A helical surface that mixes charged and greasy side chains poses a double problem: a binder must cover the hydrocarbon while giving nearby charges either a partner or access to water. The target here, single-stranded DNA-binding protein, offers such a surface, and the binder is a 73-residue minibinder with three helices. All structures and outcomes below are computed predictions, and none comes from an assay.

Target sequence: MNLVTLIGRLGQDPDIRTMQNGEKTAALSVATSEKWTDKQTGVKKESTEWHRVVLYRRLAEIAEMYIRKGMLVSVVGKIKSRKWTDSNGVERNITEIIAEQVQMLSSGEKNTQTTAENKPQAKQKDQEIMTADEQKDIQQFDDEIPF

Starting binder sequence: SARREIRRYLRLLRRAARTGDERAFPNALANFLHADNRLEAEEGEAGRREADRYFEVFKPILMRFLAYLRRHQ

In silico complex, binder last:
């Protein structure tokens, strides 16, 4: 059995790439943290592990549109290792989690969607001004979904 | 059936995007994706093509929800 399940936060926006067959991939850097109290000092400690999570096809498209730095996500997938050669000719190993399921976790469910440290107010140069095209898309959304 | 579930979750997604329900939208999305994958698994290539069409219906719904999130930071 090869099963990985984790819940963690993105450290950066997804790295989106297109394969030669036209299908998208997304690479996520997902942080998980553990906390404990040092037995000798009583000081609280924290250790963070970084995971490379790879998404394909529909999951990659969702990541491109929806998943951003600081989001809390749930991942179910498989661990896979591969080798690559760097620009200096040195062989490197990379361990990846190939995602089969990804869920974006909402605020208020498990205290998972805190954005207090992730306040993009300094980055609001593109602010909340909605274009005419976005307003048109929102109005069309009120139409019944055709099926 | 998978199709019935897909349509149900698309309606839930549409409502959550319209109202900005930040709790309901991710939950409905996970269920939609599960049902969409089940359609593909059960019906092969024809199921894959149909699931892809449902995904194209979903994308505008996602864009509306994201526009809501940008306005309410």
């Amino acid at each position: 059995m090869n099963l990985v399940t984790l819940i963690g936060r993105l450290g950066q926006d997804p790295d989106i790439r297109t394969m030669q067959n036209g299908e998208k991939t997304a690479a996520l850097s997902v942080a998980t943290s553990e906390k404990w109290t040092d037995k000798q000092t009583g000081v609280k400690k924290e250790s963070t592990e970084w995971h490379r999570v790879v998404l394909y096809r529909r999951l990659a498209e969702i990541a491109e549109m929806y998943i951003r730095k600081g989001m809390l996500v749930s991942v179910v997938g498989k661990i896979k290792s591969r080798k690559w050669t760097d620009s200096n000719g040195v062989e490197r190993n990379i361990t990846e989690i190939i995602a089969e399921q990804v869920q974006m976790l909402s605020s208020g469910e498990k205290n998972t969607q805190t954005t207090a440290e992730n306040k993009p107010q300094a980055k609001q140069k593109d602010q909340e001004i909605m274009t005419a095209d976005e307003q048109k898309d929102i109005q069309q959304f009120d139409d019944e979904i055709p099926f | 059936s998978a199709r019935r579930e897909i349509r149900r979750y698309l309606r839930l997604l549409r409502r959550a995007a319209r109202t900005g329900d930040e709790r309901a939208f991710p939950n409905a999305l996970a269920n939609f994706l599960h049902a969409d994958n089940r359609l593909e698994a059960e019906e092969g290539e024809a199921g894959r093509r149909e699931a892809d069409r449902y995904f194209e219906v979903f994308k505008p719904i996602l864009m509306r929800f994201l526009a809501y999130l940008r306005r309410h930071q």

On the target, charged Arg57, Arg58 and Glu61 lie beside hydrophobic Leu59, Ile62, Met65 and Tyr66, with Gln101, Gln103 and Met104 on a neighboring strand. Every mutation is in the binder, and each mutant is built from and compared with the current lead, initially the starting design.

Problem. How does a mutant with R11H in helix 1, L29G and E40L in helix 2, and A51R in helix 3 fare?

Solution. It is far inferior by the score, and no reliable binding geometry emerges. In the current lead, Leu29 rests against the target's Ile62, Tyr66 and Met104, and Glu40 forms salt bridges with its Arg57 and Arg58. Glycine cannot supply that packing, nor leucine that charge. Arg11 and Ala51 only graze the target's Ile145 and Arg58, respectively. Any of the four mutations could contribute.

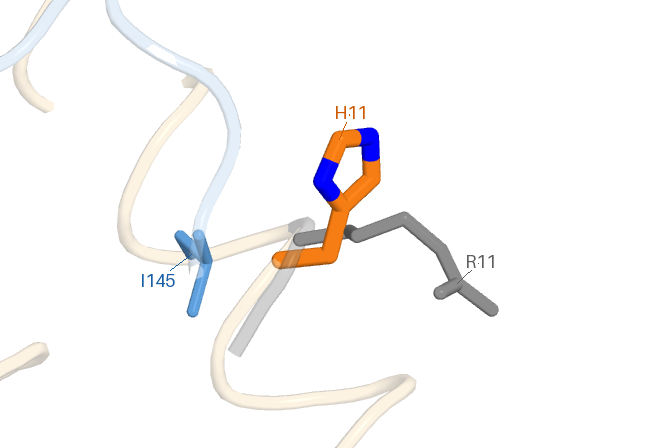
R11H near target Ile145, with the old side chain in gray, the new one in orange and target residues in blue. Only one of the repeated predictions is pictured each time, with dashes for its possible hydrogen bonds; the discussion ignores those that don't recur across predictions.

Problem. What follows from R7Q in helix 1, E40F in helix 2, and R64F and F65V in helix 3?

Solution. Predicted binding is greatly reduced, with no dependable placement of the binder. Glu40 again gives up its charge, and valine probably cannot match the reach of Phe65 toward the target's Tyr66. Arg7 and Arg64 lie against Phe147 and Phe141 in the target's tail before mutation. The effects cannot be separated.

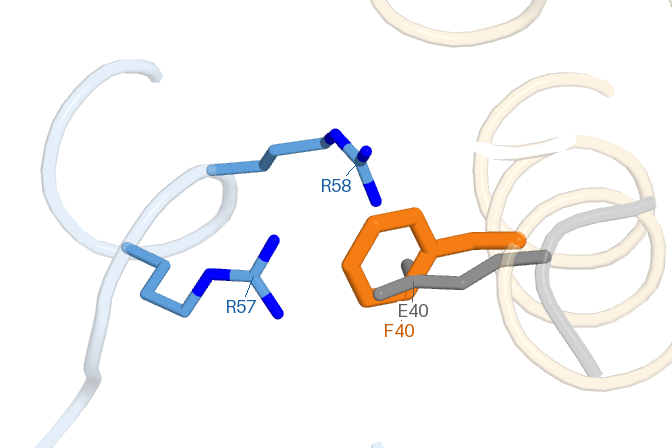
E40F beside target Arg57 and Arg58.

Problem. What does L66Y alone do, late in helix 3?

Solution. The mutant is far inferior by the score. Leu66 nestles against the target's Met65 and Tyr66, whereas the tyrosine version cannot be positioned with confidence. A rigid ring with a polar hydroxyl may fit poorly in a space that suits a smaller aliphatic side chain.

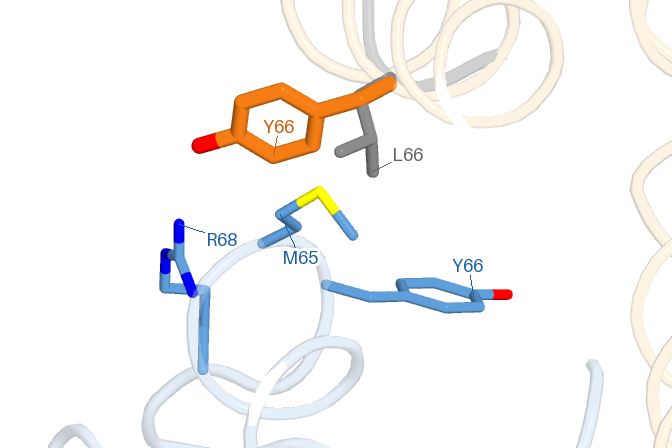
L66Y with target Met65, Tyr66 and Arg68.

Problem. What if L66Y is joined by Y54V in helix 3 and Q73V at the C-terminus?

Solution. Predicted binding again falls sharply, and no trustworthy complex forms. In the current lead, Tyr54 meets the target's Phe147, while Gln73 has no lasting contact. L66Y produces a large loss alone, so this says little about the valines except that they do not rescue it.

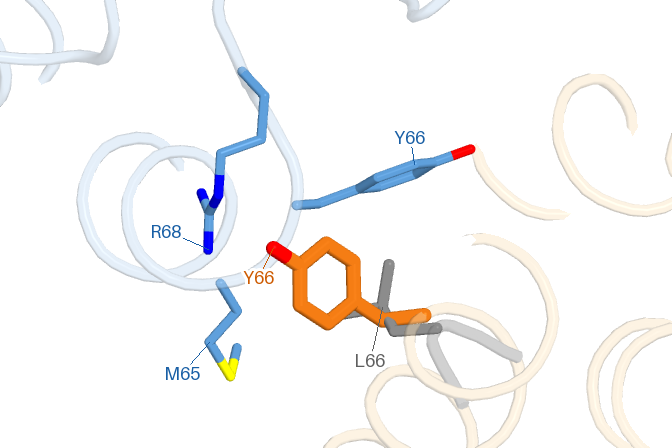
L66Y in the triple mutant, near target Met65, Tyr66 and Arg68.

Problem. How do L10V and R18F in helix 1 perform with R64V in helix 3?

Solution. This mutant is inferior by the score, and its placement is uncertain. All three original residues touch the target's tail: Leu10 at Phe147, Arg18 and Arg64 at Phe141. The mutations could disturb that packing or the binder's own helices, since valine is a poor helix former.

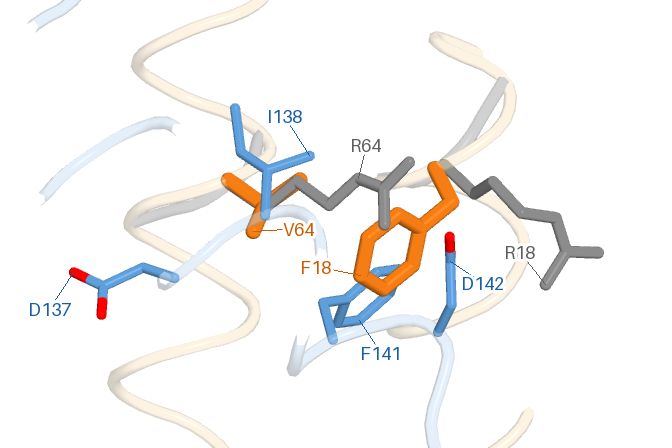
R18F and R64V near target Asp137, Ile138, Phe141 and Asp142.

Problem. What is the effect of E22D, in the loop between helices 1 and 2?

Solution. Predicted binding is improved, and the mutant becomes the current lead. Glutamate and aspartate both merely brush the target's Ser107. The binder shifts, bringing its Glu56 near the like-charged Glu61 of the target, so the contacts do not explain the gain. The shorter side chain may suit the loop better.

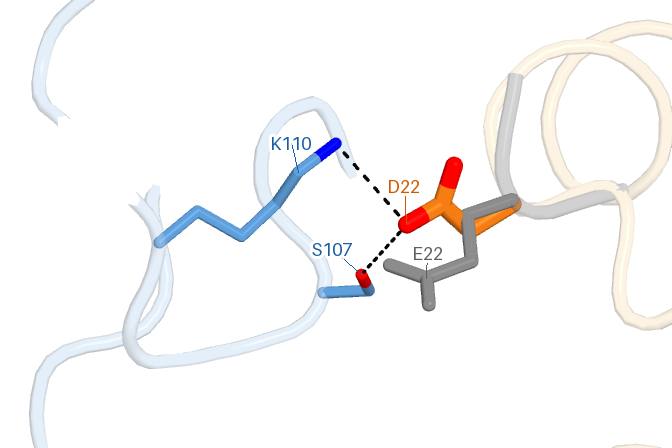
E22D near target Ser107 and Lys110.

Problem. How does D52F, in helix 3, compare with the current lead?

Solution. By the score it is far inferior, with no credible binding arrangement. Asp52 forms salt bridges with the target's Arg57 and Arg58. Phenylalanine removes the negative charge and adds bulk, so this single mutation suggests that the arginine pair needs a small acidic partner here.

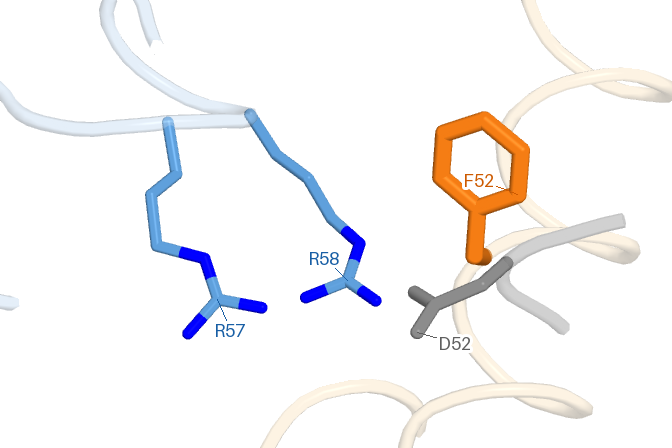
D52F beside target Arg57 and Arg58.

Problem. What happens with R15Y in helix 1?

Solution. Predicted binding is heavily reduced, and the binder has no well-defined position. Arg15 makes no persistent contact with the target, so the interface offers no explanation. An effect on the binder's own structure is possible.

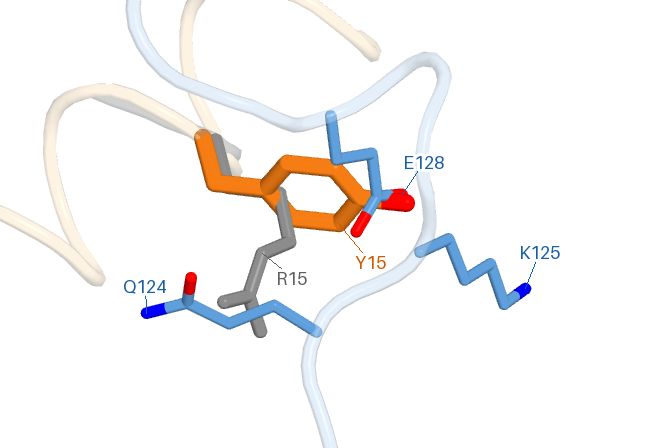
R15Y with target Gln124, Lys125 and Glu128.

Problem. What comes of R7Q in helix 1, L33V in helix 2, and A51S and K59D in helix 3?

Solution. The combination is far inferior by the score and yields no reliable complex. Lys59 pairs with the target's Glu61 and leans on its Met65, so aspartate would plausibly turn attraction into repulsion. Leu33 contacts the target's Ile62, Ala51 skims its Arg58, and Arg7 now has no regular partner. The charge reversal is a likely contributor but is not tested alone.

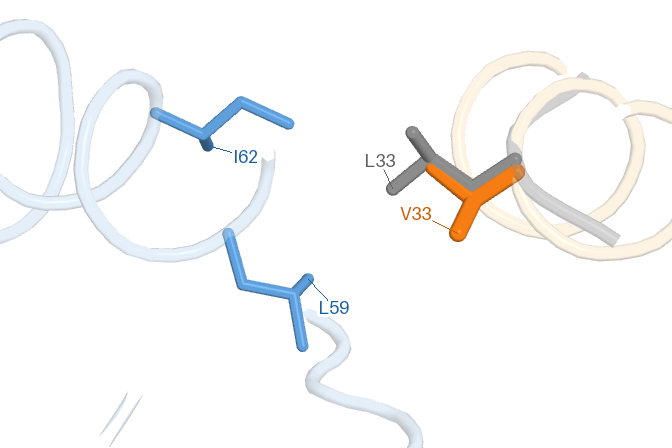
L33V near target Leu59 and Ile62.

Problem. How do R14H, A30V and F55D, one in each helix, fare together?

Solution. Predicted binding drops steeply, leaving no convincing placement. Phe55 lies across the target's Arg58, Glu61 and Ile62. Aspartate would remove that broad nonpolar surface and put a negative charge near Glu61. Valine might also crowd the spot where Ala30 meets the target's Gln103, while Arg14 only brushes its Asp137 and Ile138. No single cause is established.

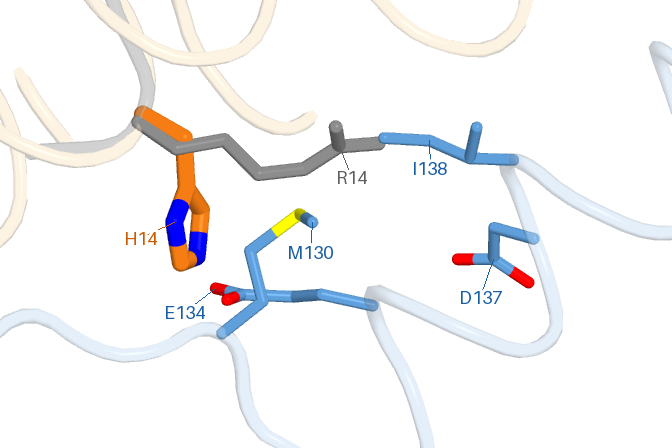
R14H with target Met130, Glu134, Asp137 and Ile138.

Problem. What do L33S, H34R and E42L, all in helix 2, do?

Solution. The mutant is superior by the score and is the new current lead, retaining E22D. Ser33 gives up leucine's packing on the target's Ile62 and just reaches its Leu59. Arg34 lies along the target's Gln101, which histidine only grazes, and position 42 stays out of contact. As the binder shifts, its Arg48 settles against the target's Arg57. The longer reach of Arg34 may help, but the gain belongs to the set.

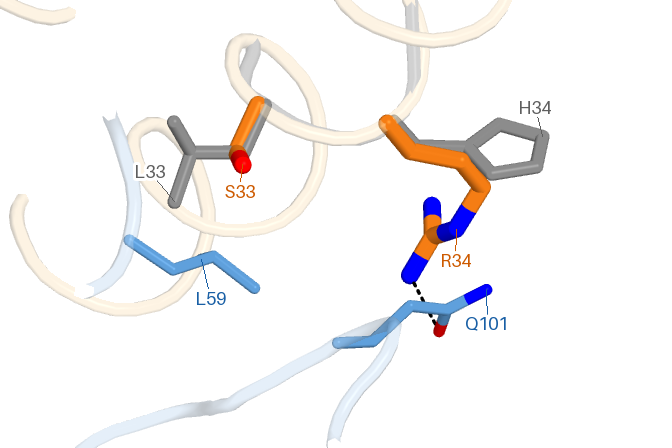
L33S and H34R near target Leu59 and Gln101.

Problem. What results from F25W and A30H in helix 2 with A51D in helix 3?

Solution. A large reduction in predicted binding follows, with no dependable geometry. In the current lead, Phe25 sits against the target's Tyr66 and Ala30 against its Gln103, so larger side chains may crowd both places. Asp51 might be expected to suit the target's Arg58, which alanine lightly touches, but any benefit is hidden here.

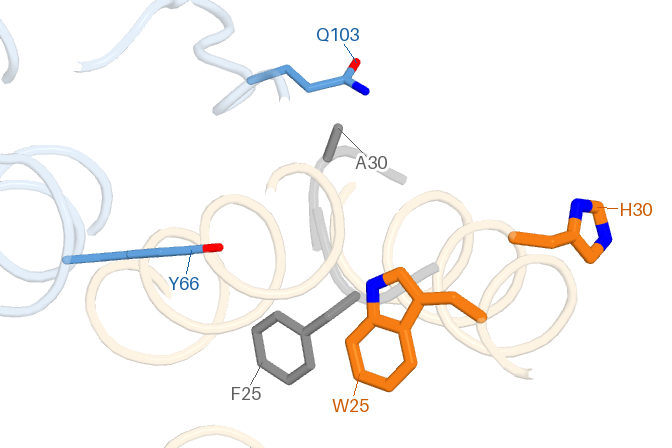
F25W and A30H beside target Tyr66 and Gln103.

Problem. How does a mutant with R18K in helix 1, D36L and N37D in helix 2, and M63R in helix 3 compare?

Solution. Predicted binding is improved, and all four mutations pass into the current lead. Leu36 trades aspartate's salt bridge to the target's Arg58 for packing against it, while Asp37 turns asparagine's hydrogen bond to that arginine into a salt bridge. This may suit arginine's hydrocarbon stem and charged tip, though neither mutation is isolated. Position 18 has no stable contact before or after, and Arg63 newly grazes the target's Met65. The binder shifts, so that Leu66 gains packing on that methionine and Leu29 leaves the target's Met104.

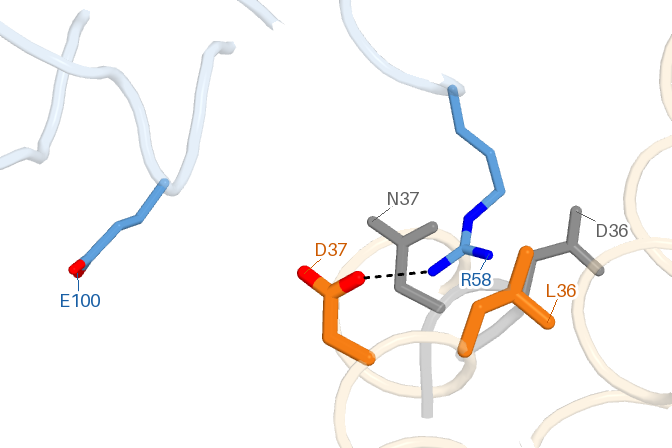
N37D and D36L with target Arg58 and Glu100.

Problem. What is the effect of D37E in helix 2?

Solution. Predicted binding is essentially unchanged, so the current lead keeps Asp37. Either acid forms a salt bridge with the target's Arg58, suggesting that side-chain length matters little here. With a shift of the binder, Arg14 gains a salt bridge to the target's Asp142, while Asp52 loses its bridge to the target's Arg57.

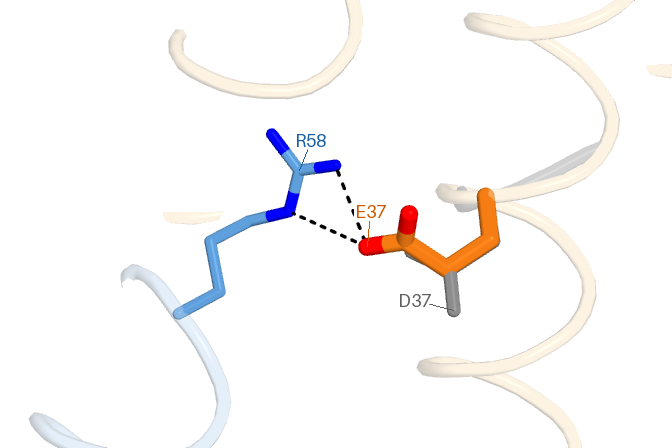
D37E beside target Arg58.

Problem. What does F58Q do in helix 3?

Solution. The mutant is far inferior by the score. Phe58 only grazes the target's Ile62, and glutamine makes no lasting contact. The binder moves, however, and its Phe25, Leu29 and Leu62 all lose their packing on the target's Tyr66. Binder Arg70 gains a hydrogen bond to the backbone of the target's Met65 but approaches the like-charged Arg68. Phe58 probably supports the hydrophobic face from within.

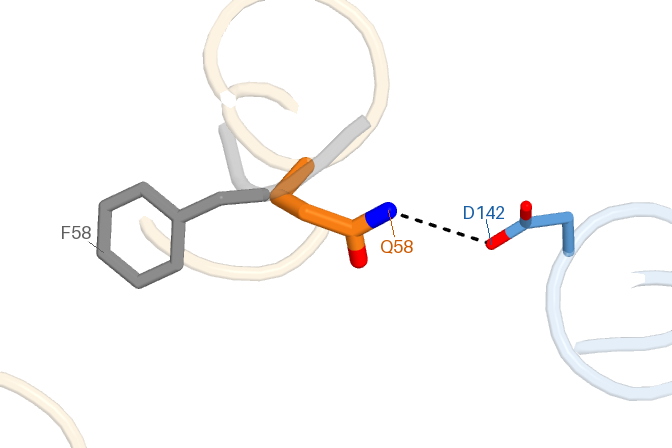
F58Q with target Asp142.

Problem. How do P26N in helix 2 and F55Y and R63F in helix 3 perform?

Solution. The mutant is about level by the score, and the current lead stays. Where proline makes only glancing contacts, Asn26 hydrogen-bonds to the target's Tyr66 and the backbone of Met104, and packs against that methionine. Tyr55 keeps phenylalanine's packing and adds a hydrogen bond to the target's Glu61, while Phe63 meets its Met65 more fully than arginine does. The binder shifts, easing the like-charge approach of Glu56 to Glu61 but losing the Lys59 salt bridge and the Leu66 contact with Met65. Gains and losses may cancel.

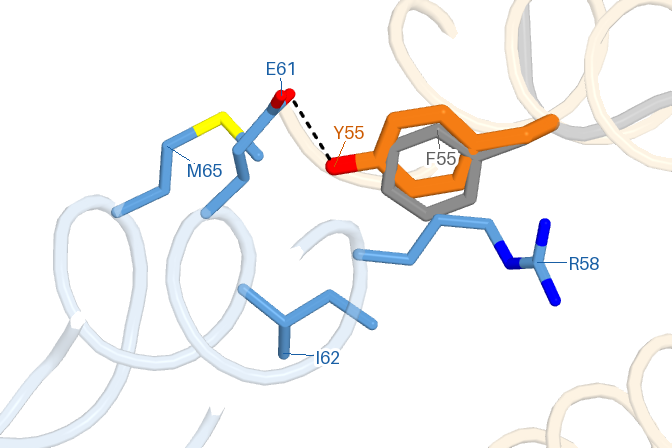
F55Y with target Arg58, Glu61, Ile62 and Met65.

The best design overall carries R18K, E22D, L33S, H34R, D36L, N37D, E42L and M63R. It is far superior to the start by the score, and its interface is predicted with confidence.

Final binder sequence: SARREIRRYLRLLRRAAKTGDDRAFPNALANFSRALDRLEALEGEAGRREADRYFEVFKPILRRFLAYLRRHQ

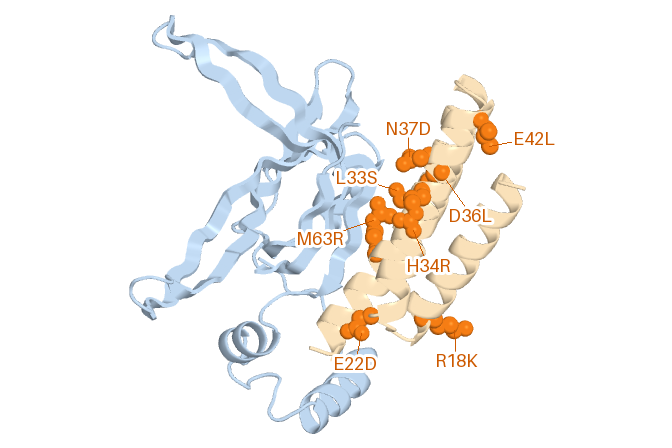
The final complex, with the target in pale blue, the binder in pale orange and side chains that differ from the start as orange spheres.

The predictions favor an interface carried by binder helices 2 and 3, and the early contacts with the target's tail drop out. The target's Ile62, Met65 and Tyr66 are best covered by aromatic rings at binder positions 25, 55 and 65 and leucines at 29, 62 and 66, with Phe58 apparently supporting them. Its Arg57 and Arg58 call for acids at binder positions 40 and 52 and either acid at 37, with Leu36 alongside. At the edges, binder Lys59 and Arg48 pair with the target's Glu61 and Glu23, Arg34 hydrogen-bonds to its Gln101, and small Ala30 fits against its Gln103. The loop favors Asp22.

The clearest things to avoid, each predicted from a single mutation, are tyrosine at binder position 66 or 15, phenylalanine at 52 and glutamine at 58. Combined mutants give weaker warnings against removing the charge at 40, placing acids at 55 or 59, and enlarging Ala30.